Mutations in a nanobody directed at a rice RNA-polymerase-subunit kinase

The surface covered by the nanobody combined helices with an adjoining glycine-rich loop, and mixed acidic side chains with nonpolar ones. It belonged to an [RNA-polymerase]-subunit kinase from Oryza, possibly represented here by a single domain. All structures and binding effects described here were predicted by computation, not measured in the laboratory.

The target sequence was: MKPAGKPYDLCRPGTLPYTSPEQLAGNRCYGPAVDMWALGCIMGELLTGAPLFGGDMTEKELLADLTANLCDQLKELLYDVLPELSPAAREVLSGLLAFDPEKRMTAVEALEHRWFADEPKKAEFPGFA

The starting binder was: QVKLEESGGGLVQAGGSLRLSCAASGRTSLLRSMGWFRQTPGKERELVAAINWTFGSTHYADSVKGRFTISRDNAKSTVYLQMNSLKPEDTAVYYCAARLRYSPDDYWGPGTQVTVSS

Modelled complex:
Amino acid sequence: MKPAGKPYDLCRPGTLPYTSPEQLAGNRCYGPAVDMWALGCIMGELLTGAPLFGGDMTEKELLADLTANLCDQLKELLYDVLPELSPAAREVLSGLLAFDPEKRMTAVEALEHRWFADEPKKAEFPGFA
Amino acid sequence: QVKLEESGGGLVQAGGSLRLSCAASGRTSLLRSMGWFRQTPGKERELVAAINWTFGSTHYADSVKGRFTISRDNAKSTVYLQMNSLKPEDTAVYYCAARLRYSPDDYWGPGTQVTVSS
Repeated sequence: MKPAGKPYDLCRPGTLPYTSPEQLAGNRCYGPAVDMWALGCIMGELLTGAPLFGGDMTEKELLADLTANLCDQLKELLYDVLPELSPAAREVLSGLLAFDPEKRMTAVEALEHRWFADEPKKAEFPGFA
Repeated sequence: QVKLEESGGGLVQAGGSLRLSCAASGRTSLLRSMGWFRQTPGKERELVAAINWTFGSTHYADSVKGRFTISRDNAKSTVYLQMNSLKPEDTAVYYCAARLRYSPDDYWGPGTQVTVSS
């Protein structure tokens, strides 16, 4: 349902669904926390079939939405939209999508979390098993 | 999933006005955007107007700018299209459409006929 006839945005439109809150706020962060946010967005997209964030909104609107609503949006995603996720998958997804980059799950934490998910280790998204 | 139902269509003379309504039911807490499309026989559906559910920002087709106004009532999960200065070329079936967060699907109403006579 994207409105037909809307002019192409001459800014940087192509990656908006995966852009972290700190990038939207104007920080030029190159740290791994930005990549962990994008990973969370990709994980959520694979699980739902659609980008989690953005769509029909500007960068300013997306930042405002995440700032005010991300916590409630994650509760909705994790418990209403994806009710069959395992507790482990929920912890990973919510950790990757933490608004504050200082509190966001790191790559090391994600790898150690995967080690505790199941024994033996599984190759697929175990949150659906 | 949401179910959409339009109302307010009908016959009107050129220069007149109509107001369309579309009520959404179901998982309306997930509404991301709603809008109106129209279709005449033999042509593809074309976007008329759309509104972002959270922010209320709007978008219009060039052919209706200045004449049509889209608005919403979040409490009623309802979107409205005020159509002023109607022309015979506005004659079409008008469809309500919605997109939800976390879903790749578009949702459509059954449509309501608008006929503008000269």

Residues were numbered sequentially along each chain, without an antibody numbering scheme. Each mutant was made from, and compared with, the reference, meaning the best design up to that point. Mutations always refer to the binder.

The first mutant, with Asn52 to Arg, Arg99 to Asp and Tyr102 to Phe, was predicted to bind less avidly than the starting reference. In CDR2, Arg52 lay against the target's Asp56 without the backbone hydrogen bond that Asn52 had made. In CDR3, Phe102 kept the target's Leu52, Leu77 and Val81 but lost the hydrogen bond to its Gln73 backbone, and the pose shifted. Asp99 made no lasting contact, and its negative charge may have been unwelcome near Asp56.

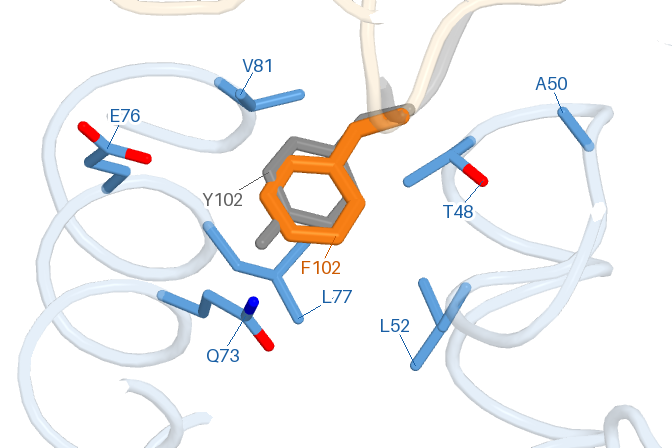
Tyr102 to Phe beside target Leu52, Gln73, Leu77 and Val81, with the old side chain gray, the new one orange and target residues blue. Throughout, dashed lines are the polar contacts of just the one model drawn; the description keeps to bonds found in a majority of the models.

The Ala50 to Phe mutant engaged the target more strongly in the model and became the reference. The small CDR2 alanine had made no stable contact, whereas the ring reached the target's Asp56. The binder's Ser33 now also packed against that aspartate and Arg99 formed a salt bridge with it, suggesting that the ring filled a gap and steadied its neighbours.

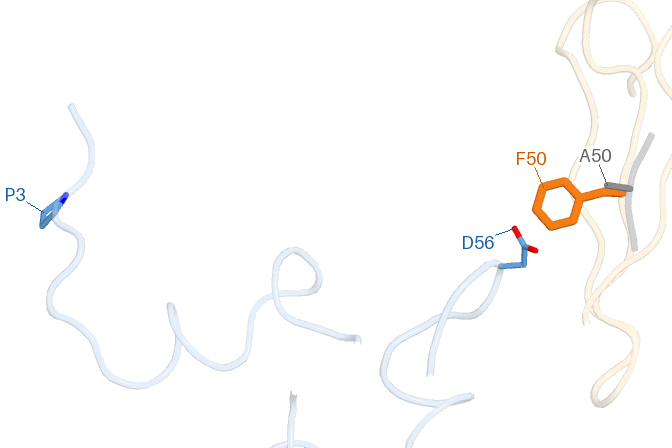
Ala50 to Phe, with target Pro3 and Asp56.

For Arg27 to Leu with Tyr102 to His, much weaker binding was computed, and no reliable pose emerged. Leucine could not reproduce the salt bridge from Arg27 in CDR1 to the target's Asp80. Histidine, smaller and more polar than tyrosine, probably suited the target's nonpolar Leu52, Leu77 and Val81 poorly.

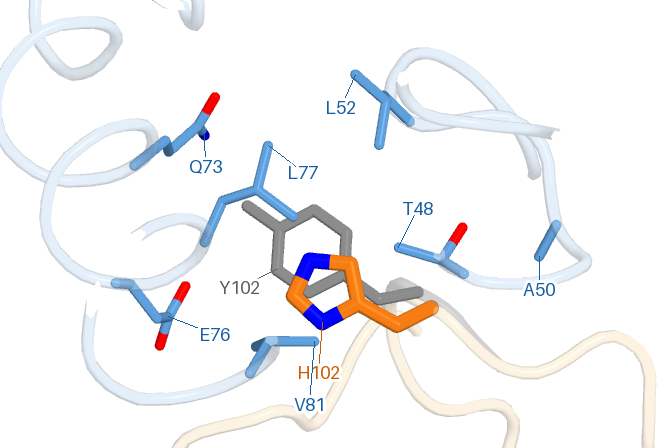
Tyr102 to His, laid onto the reference pose, with target Leu52, Leu77 and Val81.

Arg32 to Tyr with Arg99 to Lys seemed to hurt predicted binding. Both arginines had formed salt bridges with the target's Asp56. Tyr32, in CDR1, packed along the target loop from Gly55 to Met57 and hydrogen-bonded to its backbone, but Lys99 only grazed Asp56. The added packing apparently did not repay the lost charge pairing.

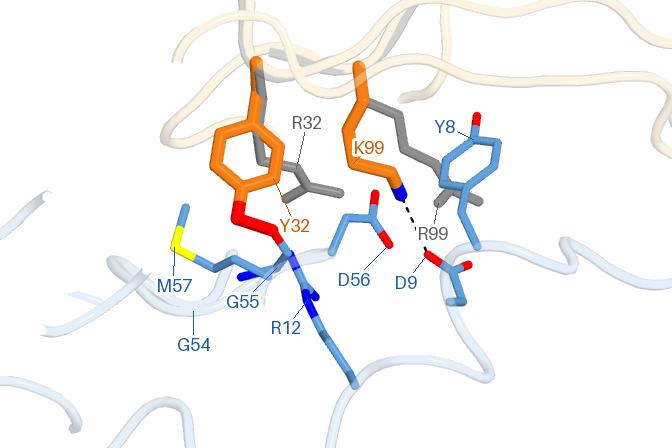
Arg32 to Tyr and Arg99 to Lys, with target Gly55, Asp56 and Met57 and the old binder laid onto the new pose.

The mutant carrying Ser29 to Thr, Ser33 to Arg and Phe50 to Tyr greatly underperformed the reference in modelled binding. Thr29, like the serine, hardly met the target's Glu76. Arg33 replaced a hydrogen bond to the target's Asp56 with a salt bridge, but the binder's Arg32 and Arg99 lost theirs, and Tyr50 scarcely reached the aspartate. The long arginine may have displaced Asp56's existing partners.

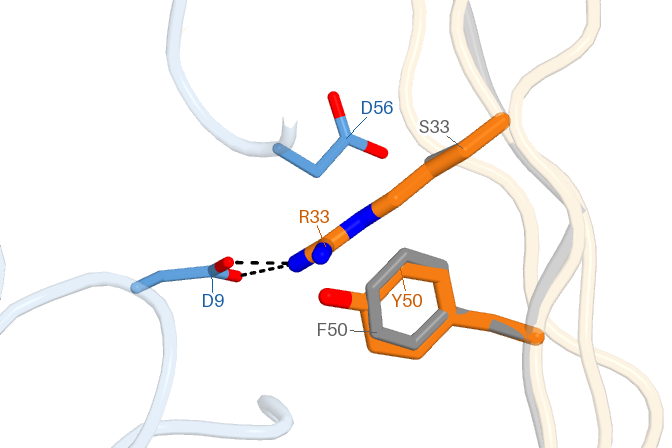
Ser33 to Arg and Phe50 to Tyr, with target Asp9 and Asp56 and the old binder laid onto the new pose.

Leu30 to Arg, Phe55 to Leu and Ser103 to Asn were together expected to strengthen the complex, and all were carried forward. In CDR1, Arg30 traded packing on the target's Glu76 for a salt bridge with Asp80, a plausible gain on an acidic helix. In CDR2, Leu55 covered the target's Glu61, Ala64 and Asp65 as phenylalanine had, while the binder's Thr54 and His59 gained hydrogen bonds to Asp65 and Glu61, respectively. Position 103 stayed peripheral. No single mutation could be credited.

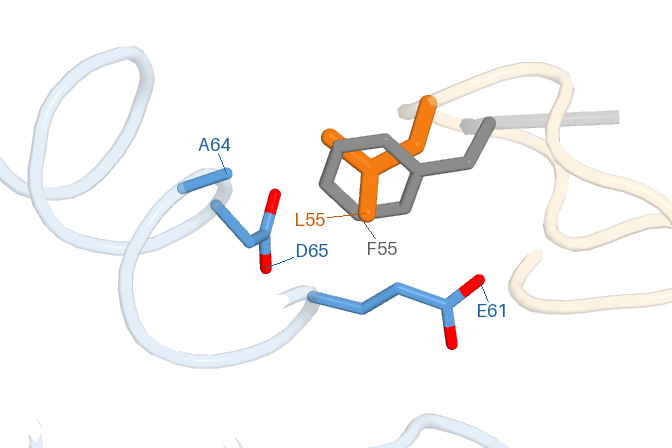
Phe55 to Leu, with target Glu61, Ala64 and Asp65.

With Arg99 to Asn and Pro104 to Glu, the binder was predicted to bind far less avidly than the new reference, and it could not be placed with confidence. Asparagine lacked the charge and reach with which Arg99 had held the target's Asp56. Glutamate brought a negative charge to where a rigid CDR3 proline had rested on the target's Ala50. Either could have been responsible.

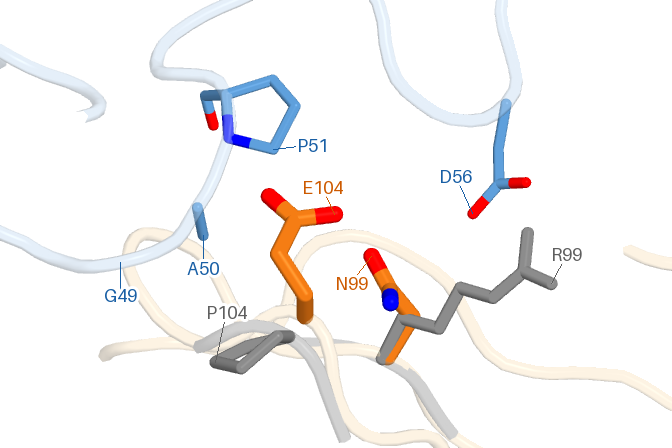
Pro104 to Glu and Arg99 to Asn, laid onto the reference pose, with target Gly49, Ala50 and Asp56.

The mutant with Leu55 to Ser and Tyr102 to Trp engaged the modelled target much less strongly. Trp102 retained the tyrosine's packing partners and hydrogen-bonded to the target's Leu52 backbone in place of Gln73 and Glu76. Ser55 barely reached the helix that leucine had covered, and the hydrogen bonds from the binder's Thr54 and His59 disappeared. A loosened CDR2 was the more visible explanation.

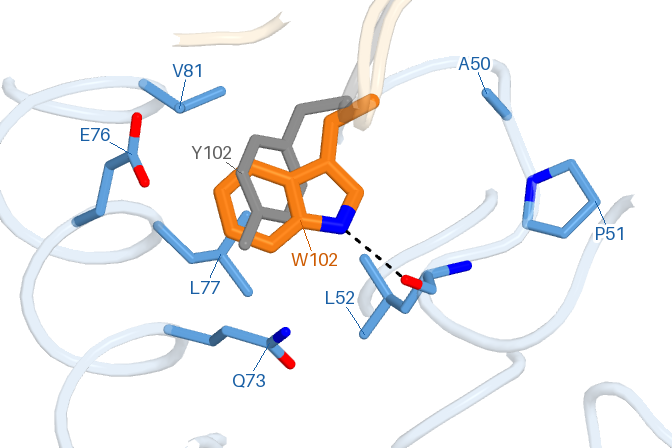
Tyr102 to Trp, with target Leu52, Gln73, Leu77 and Val81 and the old binder laid onto the new pose.

For Ser57 to His with Asn103 to Ala, weaker binding was computed. His57, in CDR2, kept the hydrogen bond to the target's Glu61 and added packing, while position 103 remained marginal. The binder's Pro104 lost its packing on target Ala50, but otherwise the contacts did little to explain the decline.

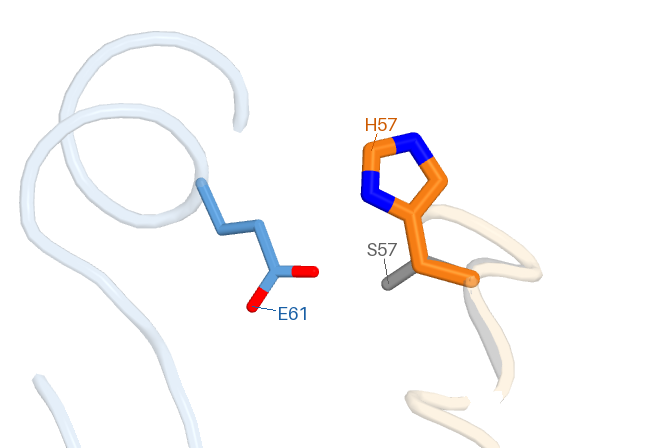
Ser57 to His, with target Glu61 and the old binder laid onto the new pose.

Arg32 to Leu, Leu55 to Phe and Arg101 to Gly together appeared to harm predicted binding. Glycine removed the CDR3 salt bridge to the target's Glu76, and the binder settled in a different pose. Leu32 moved from the fringe of the target's Asp56 loop to Thr48, Val81 and Leu82, while Phe55 left the Glu61 helix for a nonpolar patch including Leu52, Phe53 and Leu77. These new contacts probably reflected the loss of the original arrangement.

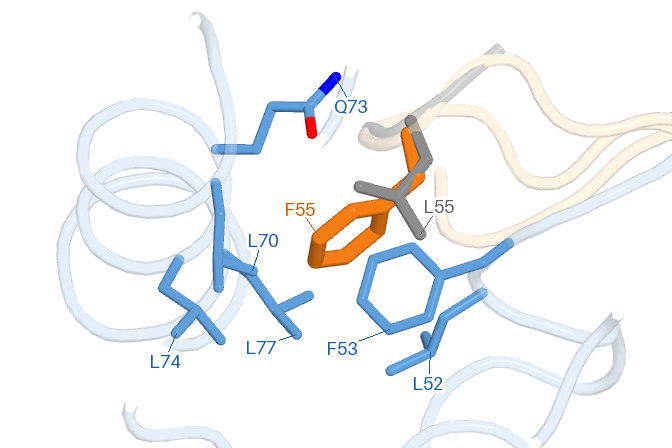
Leu55 to Phe, with target Leu52, Phe53, Leu74 and Leu77 and the old binder laid onto the new pose.

The combination of Phe50 to Ile, Ser57 to Arg and Pro104 to Val fell far below the reference in calculated binding. Arg57 gained a salt bridge with the target's Glu61, and Val104 preserved the packing on its Ala50. However, Ile50 hardly touched target Asp56, the pose shifted, and the binder's Thr54 and Leu55 let go of target Asp65. A salt bridge seemed insufficient to offset poorer fit around it.

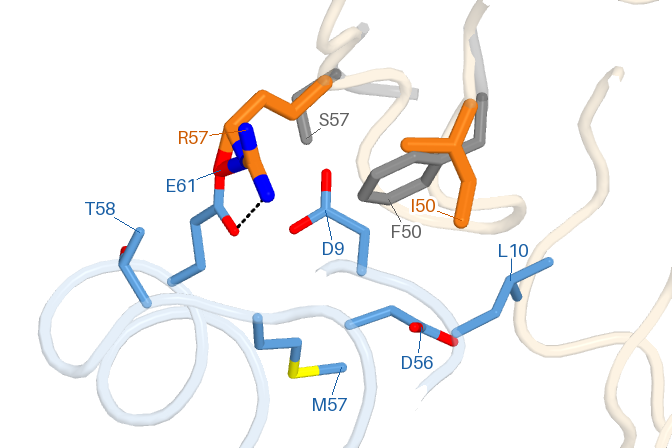
Ser57 to Arg and Phe50 to Ile, with target Asp56 and Glu61 and the old binder laid onto the new pose.

Arg30 to Lys, Ser33 to Lys and Asn103 to Trp were expected to weaken the complex greatly, leaving no trustworthy pose. Lys30 conserved the charge that had paired with the target's Asp80. Crowding was a likelier cause, either from Lys33, where a small serine had hydrogen-bonded to target Asp56, or from the bulky Trp103 near target Ala50.

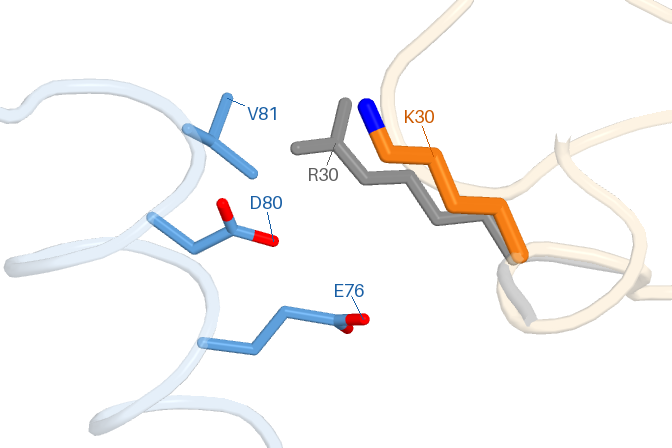
Arg30 to Lys, laid onto the reference pose, with target Glu76, Asp80 and Val81.

The binder with Phe50 to Tyr, Ser57 to Arg and Arg99 to Tyr was predicted to bind much less avidly. In a shifted pose, Tyr50 and Tyr99 left the target's Asp56 for its Leu10 and Pro7, respectively. Arg57 formed salt bridges with target Asp56 and Glu61, but the binder's Ser33 lost its hold on Asp56. Again, new charge pairing apparently could not replace the original cluster around this aspartate.

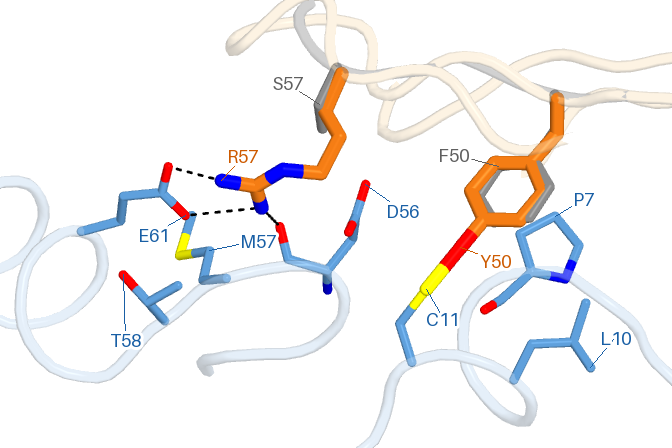
Ser57 to Arg and Phe50 to Tyr, with target Leu10, Asp56 and Glu61 and the old binder laid onto the new pose.

The single Arg30 to Lys mutant engaged the target about as strongly as the reference in the model, and was not adopted. Lysine kept the salt bridge with the target's Asp80 and packed on its Glu76 and Val81. Either long, positive side chain thus seemed to serve, which pointed to Lys33 or Trp103 as the cause of the earlier collapse.

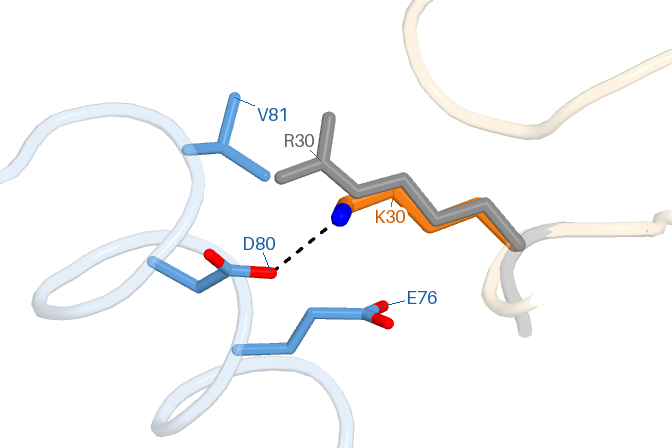
Arg30 to Lys, with target Glu76, Asp80 and Val81.

For Arg30 to Lys, Tyr102 to Phe and Asn103 to Asp, essentially unaltered binding was computed, and the reference stood. Lys30 paired with both Glu76 and Asp80 of the target, and Asp103 remained peripheral. Phe102 gave up the tyrosine's hydrogen bonds and its contact with target Thr48 but still packed on Leu52, Leu77 and Val81, suggesting that the ring mattered more than the hydroxyl.

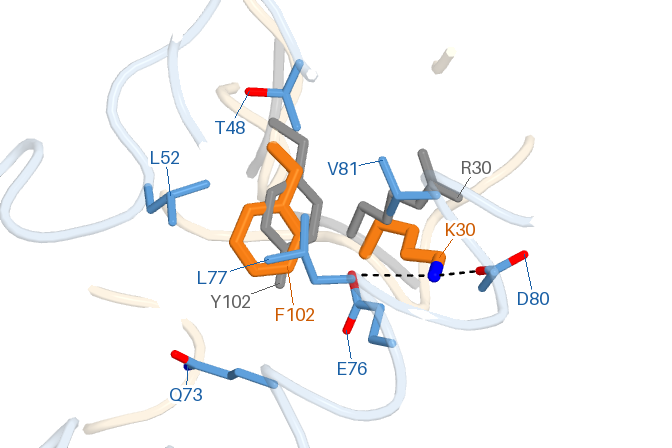
Tyr102 to Phe and Arg30 to Lys, with target Leu52, Glu76, Leu77, Asp80 and Val81.

Asn52 to Phe with Tyr102 to Phe seemed to help predicted binding, and this mutant became the reference. Asn52 had by then only brushed the target's Asp56 and Met57, whereas Phe52 packed on both and on Glu61. The binder's Arg32 gained a hydrogen bond to the target's Gly54 backbone, although Ser33 and Thr54 lost theirs to Asp56 and Asp65. Phe102 packed as in the preceding mutant, so the added nonpolar surface at position 52 was the likelier benefit, though it was never tested alone.

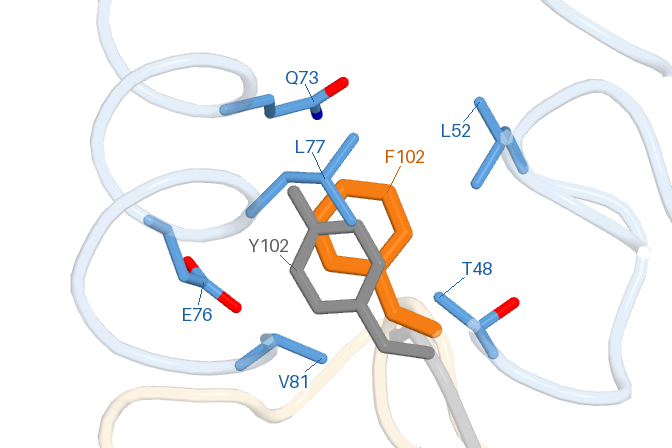
Tyr102 to Phe, with target Leu52, Gln73, Leu77 and Val81 and the old binder laid onto the new pose.

Modelled binding of the Ser57 to Thr mutant roughly paralleled that of the reference, which was retained. Both small hydroxyl side chains hydrogen-bonded to the target's Glu61 and packed against it, so the extra methyl group appeared to add little.

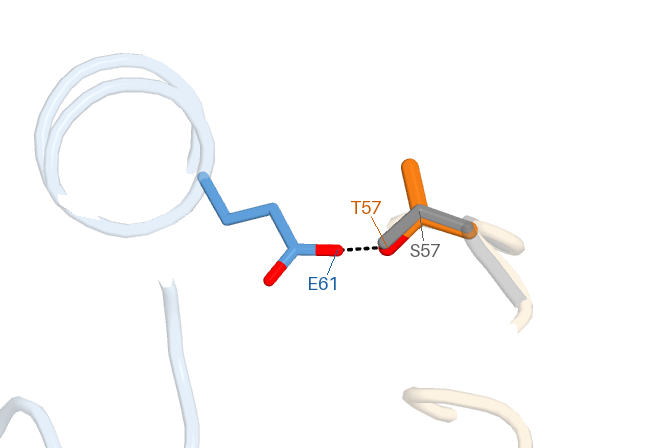
Ser57 to Thr, with target Glu61.

Ala97 to Leu with Asp105 to Glu was expected to leave the complex about unchanged, and neither mutation was kept. These CDR3 positions made no persistent contact with the target before or after, which probably explained their tolerance.

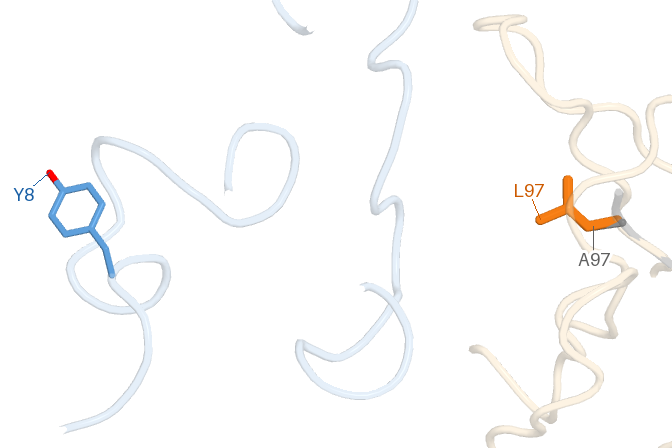
Ala97 to Leu, with target Tyr8.

The best design overall therefore carried Leu30 to Arg, Ala50 to Phe, Asn52 to Phe, Phe55 to Leu, Tyr102 to Phe and Ser103 to Asn. It was predicted to bind far better than the starting nanobody, through a confidently modelled interface.

Its sequence was: QVKLEESGGGLVQAGGSLRLSCAASGRTSRLRSMGWFRQTPGKERELVAFIFWTLGSTHYADSVKGRFTISRDNAKSTVYLQMNSLKPEDTAVYYCAARLRFNPDDYWGPGTQVTVSS

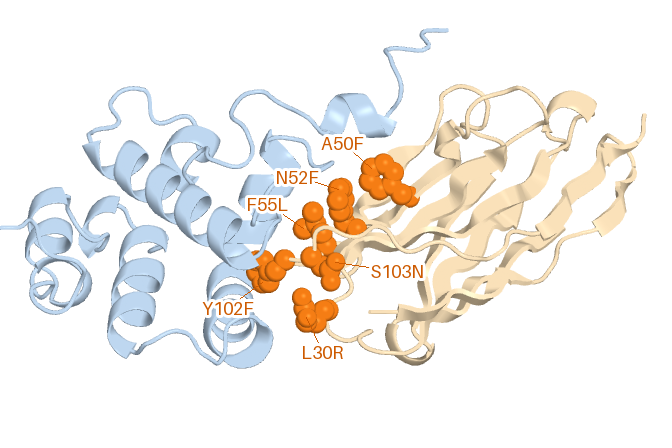
The final complex, with the target pale blue, the binder pale orange and the side chains that differ from the start as orange spheres.

Taken together, the predictions favored a binder that met this target's acidic residues with well-placed positive charges and its exposed patches with nonpolar side chains. On one side, binder positions 27, 30 and 101 supplied arginines to the target's Glu76 and Asp80, with lysine also acceptable at 30. Beside them, Phe or Tyr at 102 covered the target's Leu52, Leu77 and Val81, and Pro104 rested on its Gly49 and Ala50. On the other side, the target's Asp56 was best served by Arg99 together with phenylalanines at 50 and 52. The target's Glu61 helix suited a hydrophobic residue such as leucine at 55, a small hydroxyl at 57 and a hydrogen bond from His59.

The predictions disfavored mutants that replaced Arg99, Phe50 or Pro104, removed the charge at 27 or 101, put long basic residues at 33 or 57, or placed serine at 55 or histidine at 102. These warnings came from combined mutations, so individual blame remained uncertain. Extra positive charge was thus best avoided where it disturbed the packing and salt bridges already surrounding the target's Asp56.